# Side-chain substitutions in a minibinder for bis(5'-nucleosyl)-tetraphosphatase

The target is bis(5'-nucleosyl)-tetraphosphatase [asymmetrical] from an Acholeplasmataceae bacterium.

Target sequence: MITEKSCGGVVFRSFDSIRQYLLVHMLSGHWSFPKGHMETGESEKETAMREIKEETNLDVDIFPGFRESITYSPRSFVVKEVVYFLCRPIIADVIPQFEEIQGAKWFNFNEALNQLTYQKDRNILQLAEAFINQIK

Starting binder: MSLEEFAKANPRVAELLEKAAELAKRLGPAIQAKAVQKLVDAESRPVSQMLDNVAEIVDELAEERRRRRRRQ

Backbone model:
Amino acid sequence: MITEKSCGGVVFRSFDSIRQYLLVHMLSGHWSFPKGHMETGESEKETAMREIKEETNLDVDIFPGFRESITYSPRSFVVKEVVYFLCRPIIADVIPQFEEIQGAKWFNFNEALNQLTYQKDRNILQLAEAFINQIK
Amino acid sequence: MSLEEFAKANPRVAELLEKAAELAKRLGPAIQAKAVQKLVDAESRPVSQMLDNVAEIVDELAEERRRRRRRQ
């Protein structure tokens, strides 16, 4: 049994009083949150911040108290965990950095819910929306 | 059903397999061998998940290419 781990973030902002979420358009054609594999010596949060920076050029702060994960088996003898933190950009400009990411865009909640390719990611989005509503 | 047979019936899977092959070729024989093994291992998963599993392999190869650019 091989265990793989990726970390990323649900990155949100308020723009013109509308809450927006950052999604990335993967090379596969899928839309998901920014994430990637943990590297040797990294914490989960370090991985998330690095992957968000690499994929979107955003520096982010991580909110305490939100850590949600998805676990699944993409192939025989492999269990993969994806850990998501809730993040807010320190500086709001987004520039997709690599040809391997076809784009990054901000969506409001309903748009993001419809755009995300996987139900597992939609579930995470709903948890994040609920969490943000409880802050203050 | 083999990946080859599934790809004949599903043009999207065929497209993703071509992307995976192209990316893996540019990353060298060790990565290419790992990609082939991942595809073989994916064949043992439910067929309903085949598209998603192949897409994930494409995205993992793209991530490896990004990692190499960072190191170089």

Every structure here, and every verdict on whether a change helps, harms or leaves binding alone, is computed rather than measured.

## Glutamate 56 to serine

In the starting design, our first parent, Glu56 on helix 4 rests against the target's Tyr72, hydrogen-bonds to it and forms a salt bridge with Lys80. With serine here, predicted affinity falls. The model cannot place this variant reliably on the target, perhaps because serine lacks both the reach and the charge of glutamate.

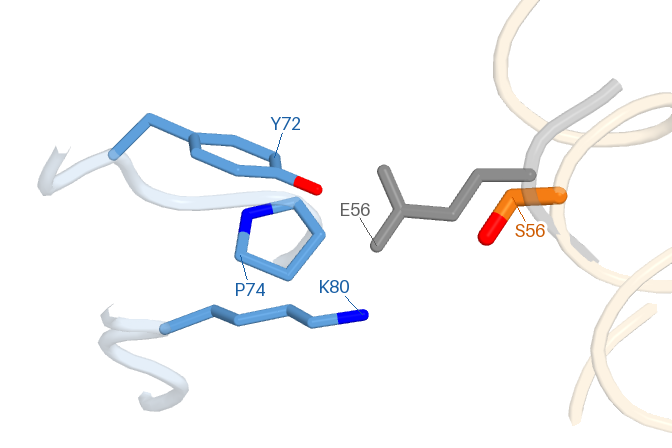
Glutamate 56 to serine, with the old side chain gray, the new one orange, and target residues Tyr72, Pro74 and Lys80 blue. In every panel, a dashed line is a polar contact in that particular model; the discussion ignores those that don't recur across predictions.

## Asparagine 53 to alanine and glutamate 60 to aspartate

On helix 4, Asn53 hydrogen-bonds to the target's Pro74 backbone. Binder Glu60 touches the target's His37 and pairs with Arg75 and Lys80, but lies near its negatively charged Glu4.

Together, these substitutions are expected to enhance affinity, and the variant becomes the parent. Ala53 only grazes Pro74, Asp60 retains just the proximity to Glu4, and binder Arg65 loses target Glu100. These losses do not explain the gain, and neither substitution can take sole credit.

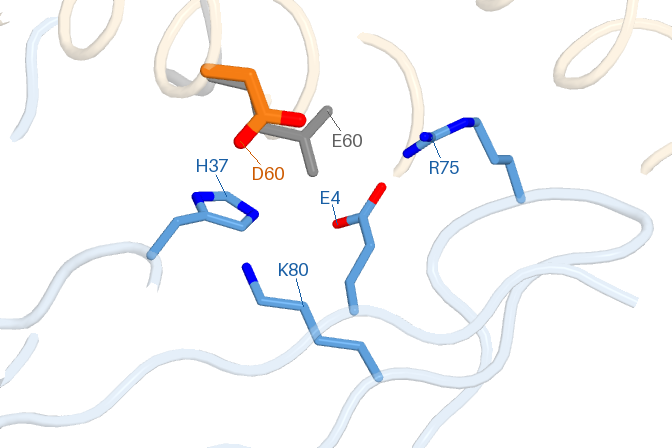
Glutamate 60 to aspartate, with target Glu4, His37, Arg75 and Lys80.

## Methionine 50 to arginine

Met50, on helix 4, has no consistent contact with the target. Arginine leaves predicted affinity about the same, so the parent stays. The new side chain finds no steady partner either, which probably explains the tolerance.

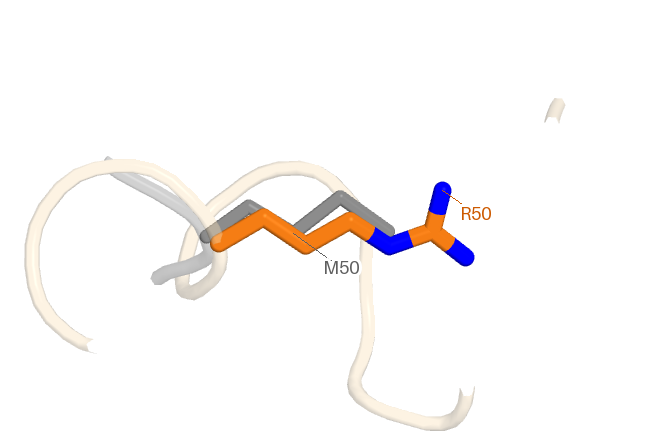
Methionine 50 to arginine, with no target residue near enough to show.

## Isoleucine 31 to glutamate

Ile31, on helix 3, also lacks a lasting target contact. With glutamate, predicted affinity rises, and the substitution is carried forward. Glu31 does not engage the target, and binder Arg45 loses its packing against target Arg75, so the contacts leave this gain unexplained.

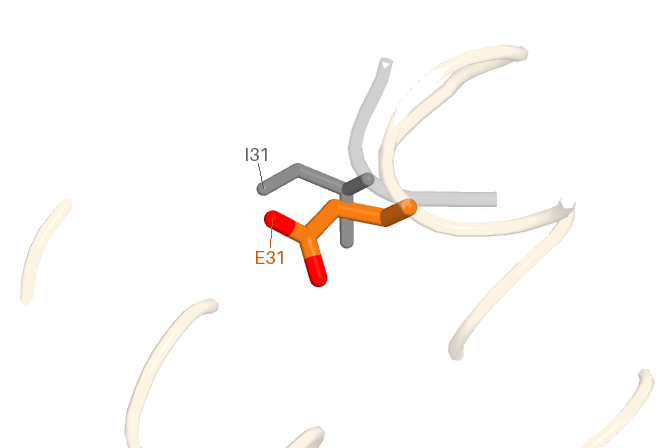
Isoleucine 31 to glutamate, with no target residue within drawing range.

## Alanine 62 to tyrosine

Ala62, on helix 4, sits against the target's Leu27. By the model, the tyrosine variant is about as likely to bind as the parent, which is retained. Tyr62 still meets Leu27, but binder Leu23 no longer does, so the ring may simply trade one hydrophobic contact for another.

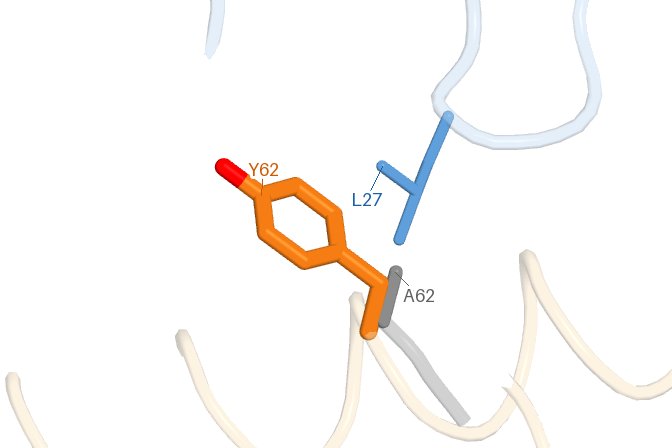
Alanine 62 to tyrosine, beside target Leu27.

## Arginine 45 to glutamate and glutamine 49 to aspartate

Arg45, in the loop before helix 4, only skims the target loop from Ser73 to Ser76. Binder Gln49, on helix 4, has no steady target partner. The pair is expected to reduce affinity and is dropped.

Glu45 lies against target Arg75 and hydrogen-bonds to Ser76, while Asp49 stays unengaged and binder Leu23 loses target Leu27. The new polar contacts may not repay the cost of pulling a carboxylate out of water, though either substitution could be responsible.

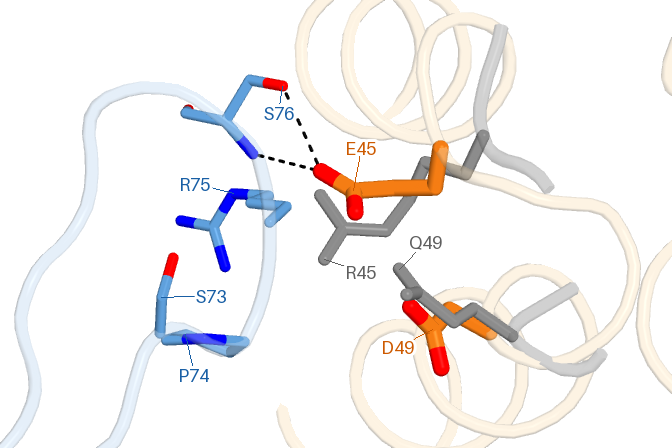
Arginine 45 to glutamate and glutamine 49 to aspartate, with target Ser73 through Ser76.

## Glutamate 63 to tyrosine

Glu63, on helix 4, nestles against the target's Gly36 and His37 and hydrogen-bonds to the histidine's backbone and side chain, despite the like charge of target Glu51 nearby. Predicted affinity falls with tyrosine.

Tyr63 touches His37 and hydrogen-bonds to target Glu39, while, among other shifts, binder Arg67 loses its salt bridge to Glu39. The ring probably cannot replace the carboxylate's bonds to His37.

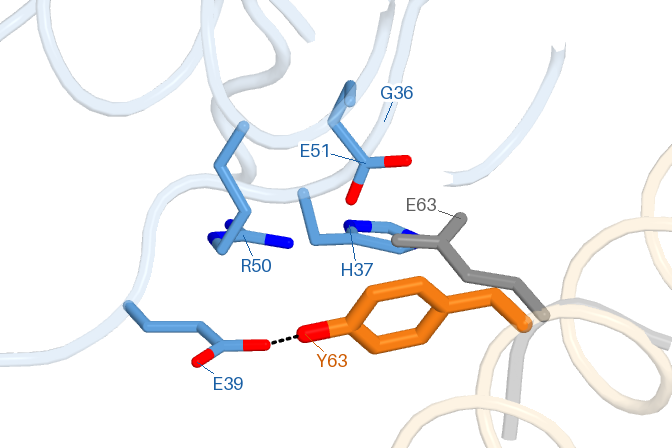
Glutamate 63 to tyrosine, with target Gly36, His37, Glu39, Arg50 and Glu51.

## Arginine 45 to leucine and aspartate 60 to asparagine

The parent's Arg45 brushes the target loop around Arg75, and its Asp60 sits near target Glu4. Changing both makes the variant less likely to bind, by the model. Leu45 scarcely reaches the target's Pro74 and Arg75, and Asn60 only grazes its His37 and Lys80. Neither gains a firm contact, and their effects cannot be separated.

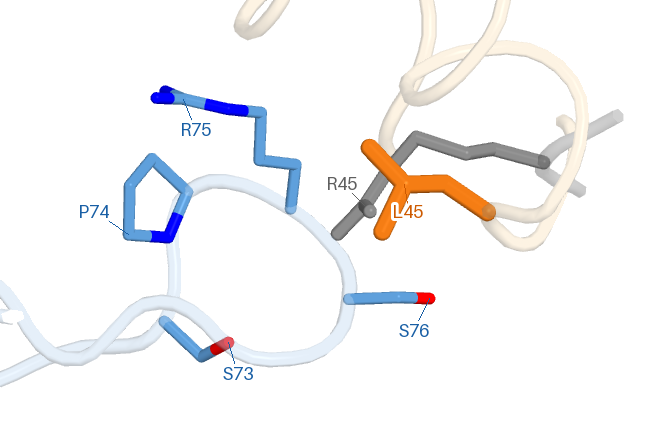
Arginine 45 to leucine, with target Ser73 through Ser76.

## Aspartate 41 to tryptophan

Asp41, on helix 3, contacts the target's Arg75 and Ser76, hydrogen-bonding to the serine's backbone and side chain. Tryptophan is expected to reduce affinity.

Trp41 adds contact with target Pro74 but gives up the backbone bond. Binder Asp52 also loses its hydrogen bond to target Tyr118, and binder Leu23 leaves target Leu27, suggesting that the bulky ring shifts how the binder sits.

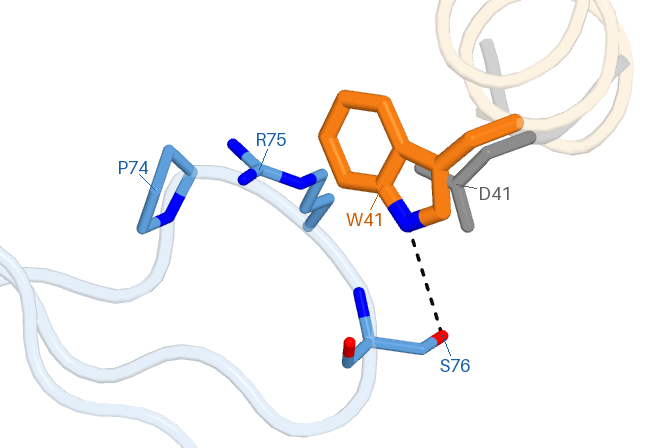
Aspartate 41 to tryptophan, with target Pro74, Arg75 and Ser76.

## Arginine 66 to tyrosine

Arg66, on helix 4, lies against the target's Glu55 and forms a salt bridge with it. Predicted affinity falls when tyrosine takes its place. Tyr66 touches target Glu54 and Gln97, but the salt bridge is gone and binder Glu63 now approaches the like-charged target Glu100. This acidic patch seems better served by a positive charge.

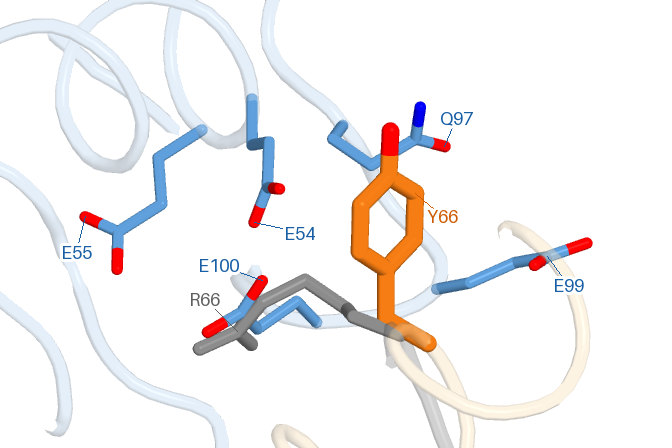
Arginine 66 to tyrosine, with target Glu54, Glu55, Gln97, Glu99 and Glu100.

## Aspartate 59 to asparagine

Asp59, on helix 4, rests on the target's Met26 and Ser28 and hydrogen-bonds to the serine's backbone and hydroxyl. The model rates the asparagine variant less likely to bind. Asn59 keeps the hydrogen bonds but loses close packing with Ser28. A neutral amide may accept those bonds more weakly than a carboxylate.

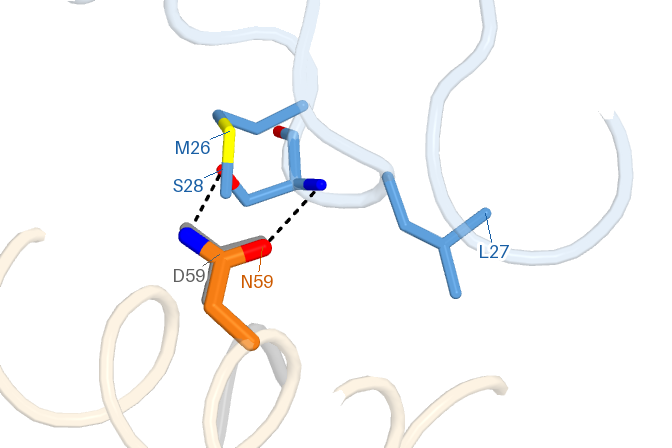
Aspartate 59 to asparagine, with target Met26, Leu27 and Ser28.

## Lysine 38 to arginine and arginine 70 to lysine

Lys38, on helix 3, touches the similarly charged target Arg75. Binder Arg70, on helix 4, pairs with the target's Glu39 and Glu54, close to its Arg50. Predicted affinity holds about steady after both swaps, and the parent is kept.

Arg38 behaves as lysine did. Lys70 keeps Glu54 but loses both the attraction to Glu39 and the repulsion from Arg50, changes that may cancel.

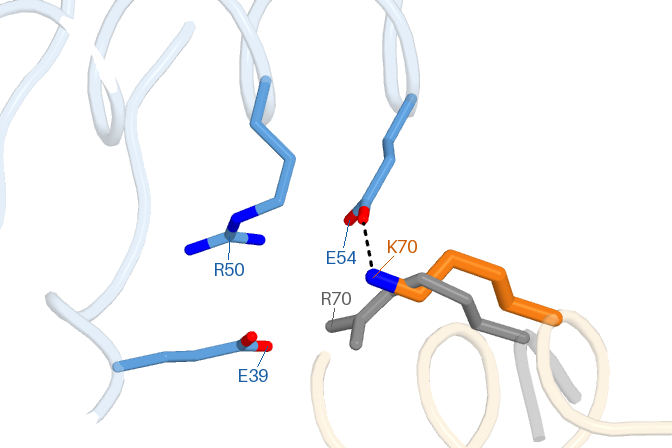
Arginine 70 to lysine, with target Glu39, Arg50 and Glu54.

## Glutamate 56 to proline

The parent's Glu56 still holds the target's Tyr72 and Lys80. With proline, predicted affinity falls sharply, and no dependable bound arrangement emerges. Proline cannot supply the hydrogen bond or salt bridge, and its ring probably distorts helix 4 as well.

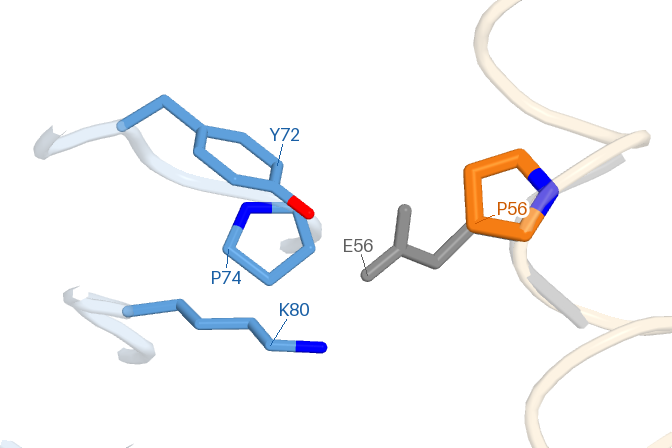
Glutamate 56 to proline, with target Tyr72, Pro74 and Lys80.

## Leucine 16 to histidine

Leu16, on helix 2, leans on the target's Ser28. Histidine is expected to reduce affinity. His16 still reaches Ser28, but binder Leu23 loses target Leu27. A polar ring may fit less well here and unsettle the helix's packing.

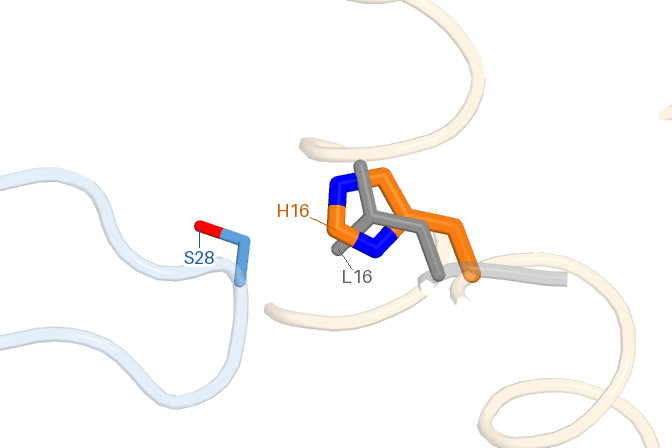
Leucine 16 to histidine, beside target Ser28.

## Arginine 45 to methionine

Binder Arg45 makes only glancing contact with the target's Ser73 through Ser76. Predicted affinity rises with methionine, and this variant becomes the parent.

Met45 settles against target Arg75 and Ser76. Binder Asp41 gains contact with target Phe77 and bonds to Ser76 through its own backbone, while binder Arg65 regains its salt bridge with target Glu100. A flexible, neutral chain can plausibly lie along Arg75 without repulsion. Branched leucine may fit less well, although it was only tried alongside another substitution.

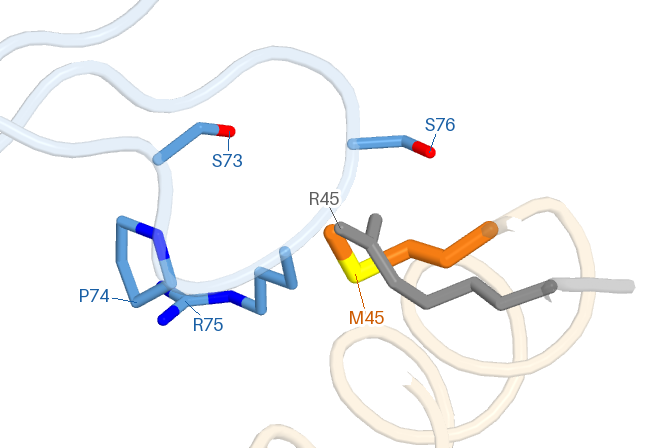
Arginine 45 to methionine, with target Ser73 through Ser76.

## Glutamate 56 to methionine and aspartate 59 to asparagine

In the new parent, Glu56 engages the target's Tyr72, Pro74 and Lys80, and Asp59 holds the target's Met26 and Ser28. The double variant is far less likely to bind, by the model.

Asn59 preserves the aspartate's contacts. Met56 still touches Tyr72 and Pro74 but loses the hydrogen bond and salt bridge, and binder Arg65 loses its bridge to target Glu100. Asn59 was unfavorable alone, so both substitutions may contribute, with the steeper drop suggesting that packing is not enough at position 56.

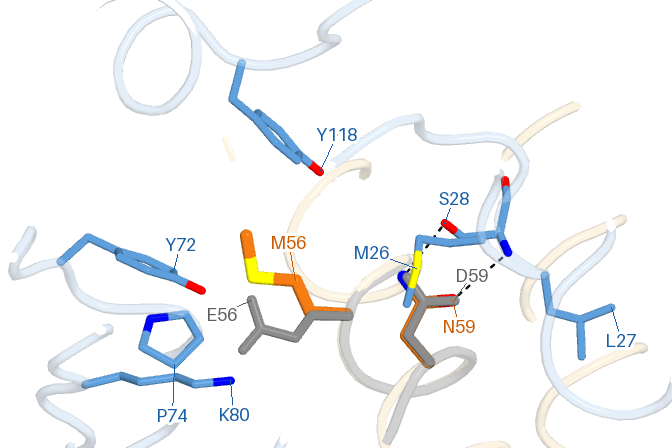
Glutamate 56 to methionine and aspartate 59 to asparagine, with target residues including Met26, Ser28, Tyr72, Pro74 and Lys80.

## What the predictions favor

The best design combines asparagine 53 to alanine, glutamate 60 to aspartate, isoleucine 31 to glutamate and arginine 45 to methionine. Its predicted affinity is far above that of the starting design, and its interface is modelled with confidence.

Best design: MSLEEFAKANPRVAELLEKAAELAKRLGPAEQAKAVQKLVDAESMPVSQMLDAVAEIVDDLAEERRRRRRRQ

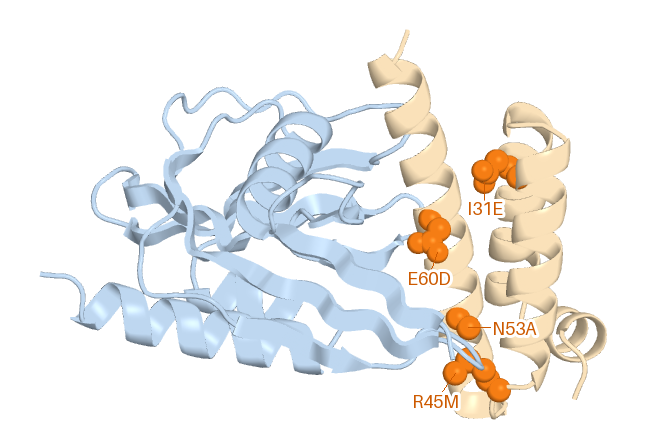
The whole complex, with the target pale blue, the binder pale orange and the substituted side chains as orange spheres.

Helix 4 carries most of the modelled interface. The predictions favor carboxylates at three binder positions: Glu56 for target Tyr72 and Lys80, Asp59 for target Ser28, and Glu63 for target His37. Further along, arginines 65, 66, 67, 69 and 70 face the target's acidic Glu39, Glu51, Glu54, Glu55, Glu99 and Glu100. Positive charge looks valuable at 66, and lysine appears tolerable at 70.

On the flanks, the model prefers leucine to histidine at binder position 16, compact aspartate to tryptophan at 41, and flexible, neutral methionine at 45. Binder Leu23 covers target Leu27, a contact missing from several variants predicted to be weaker. Glu31 and the pairing of Ala53 with Asp60 are also favored, for reasons the contacts do not reveal.

The predictions argue against neutralizing the three key carboxylates, putting proline into helix 4 at position 56, or placing large aromatic rings at 41, 63 or 66.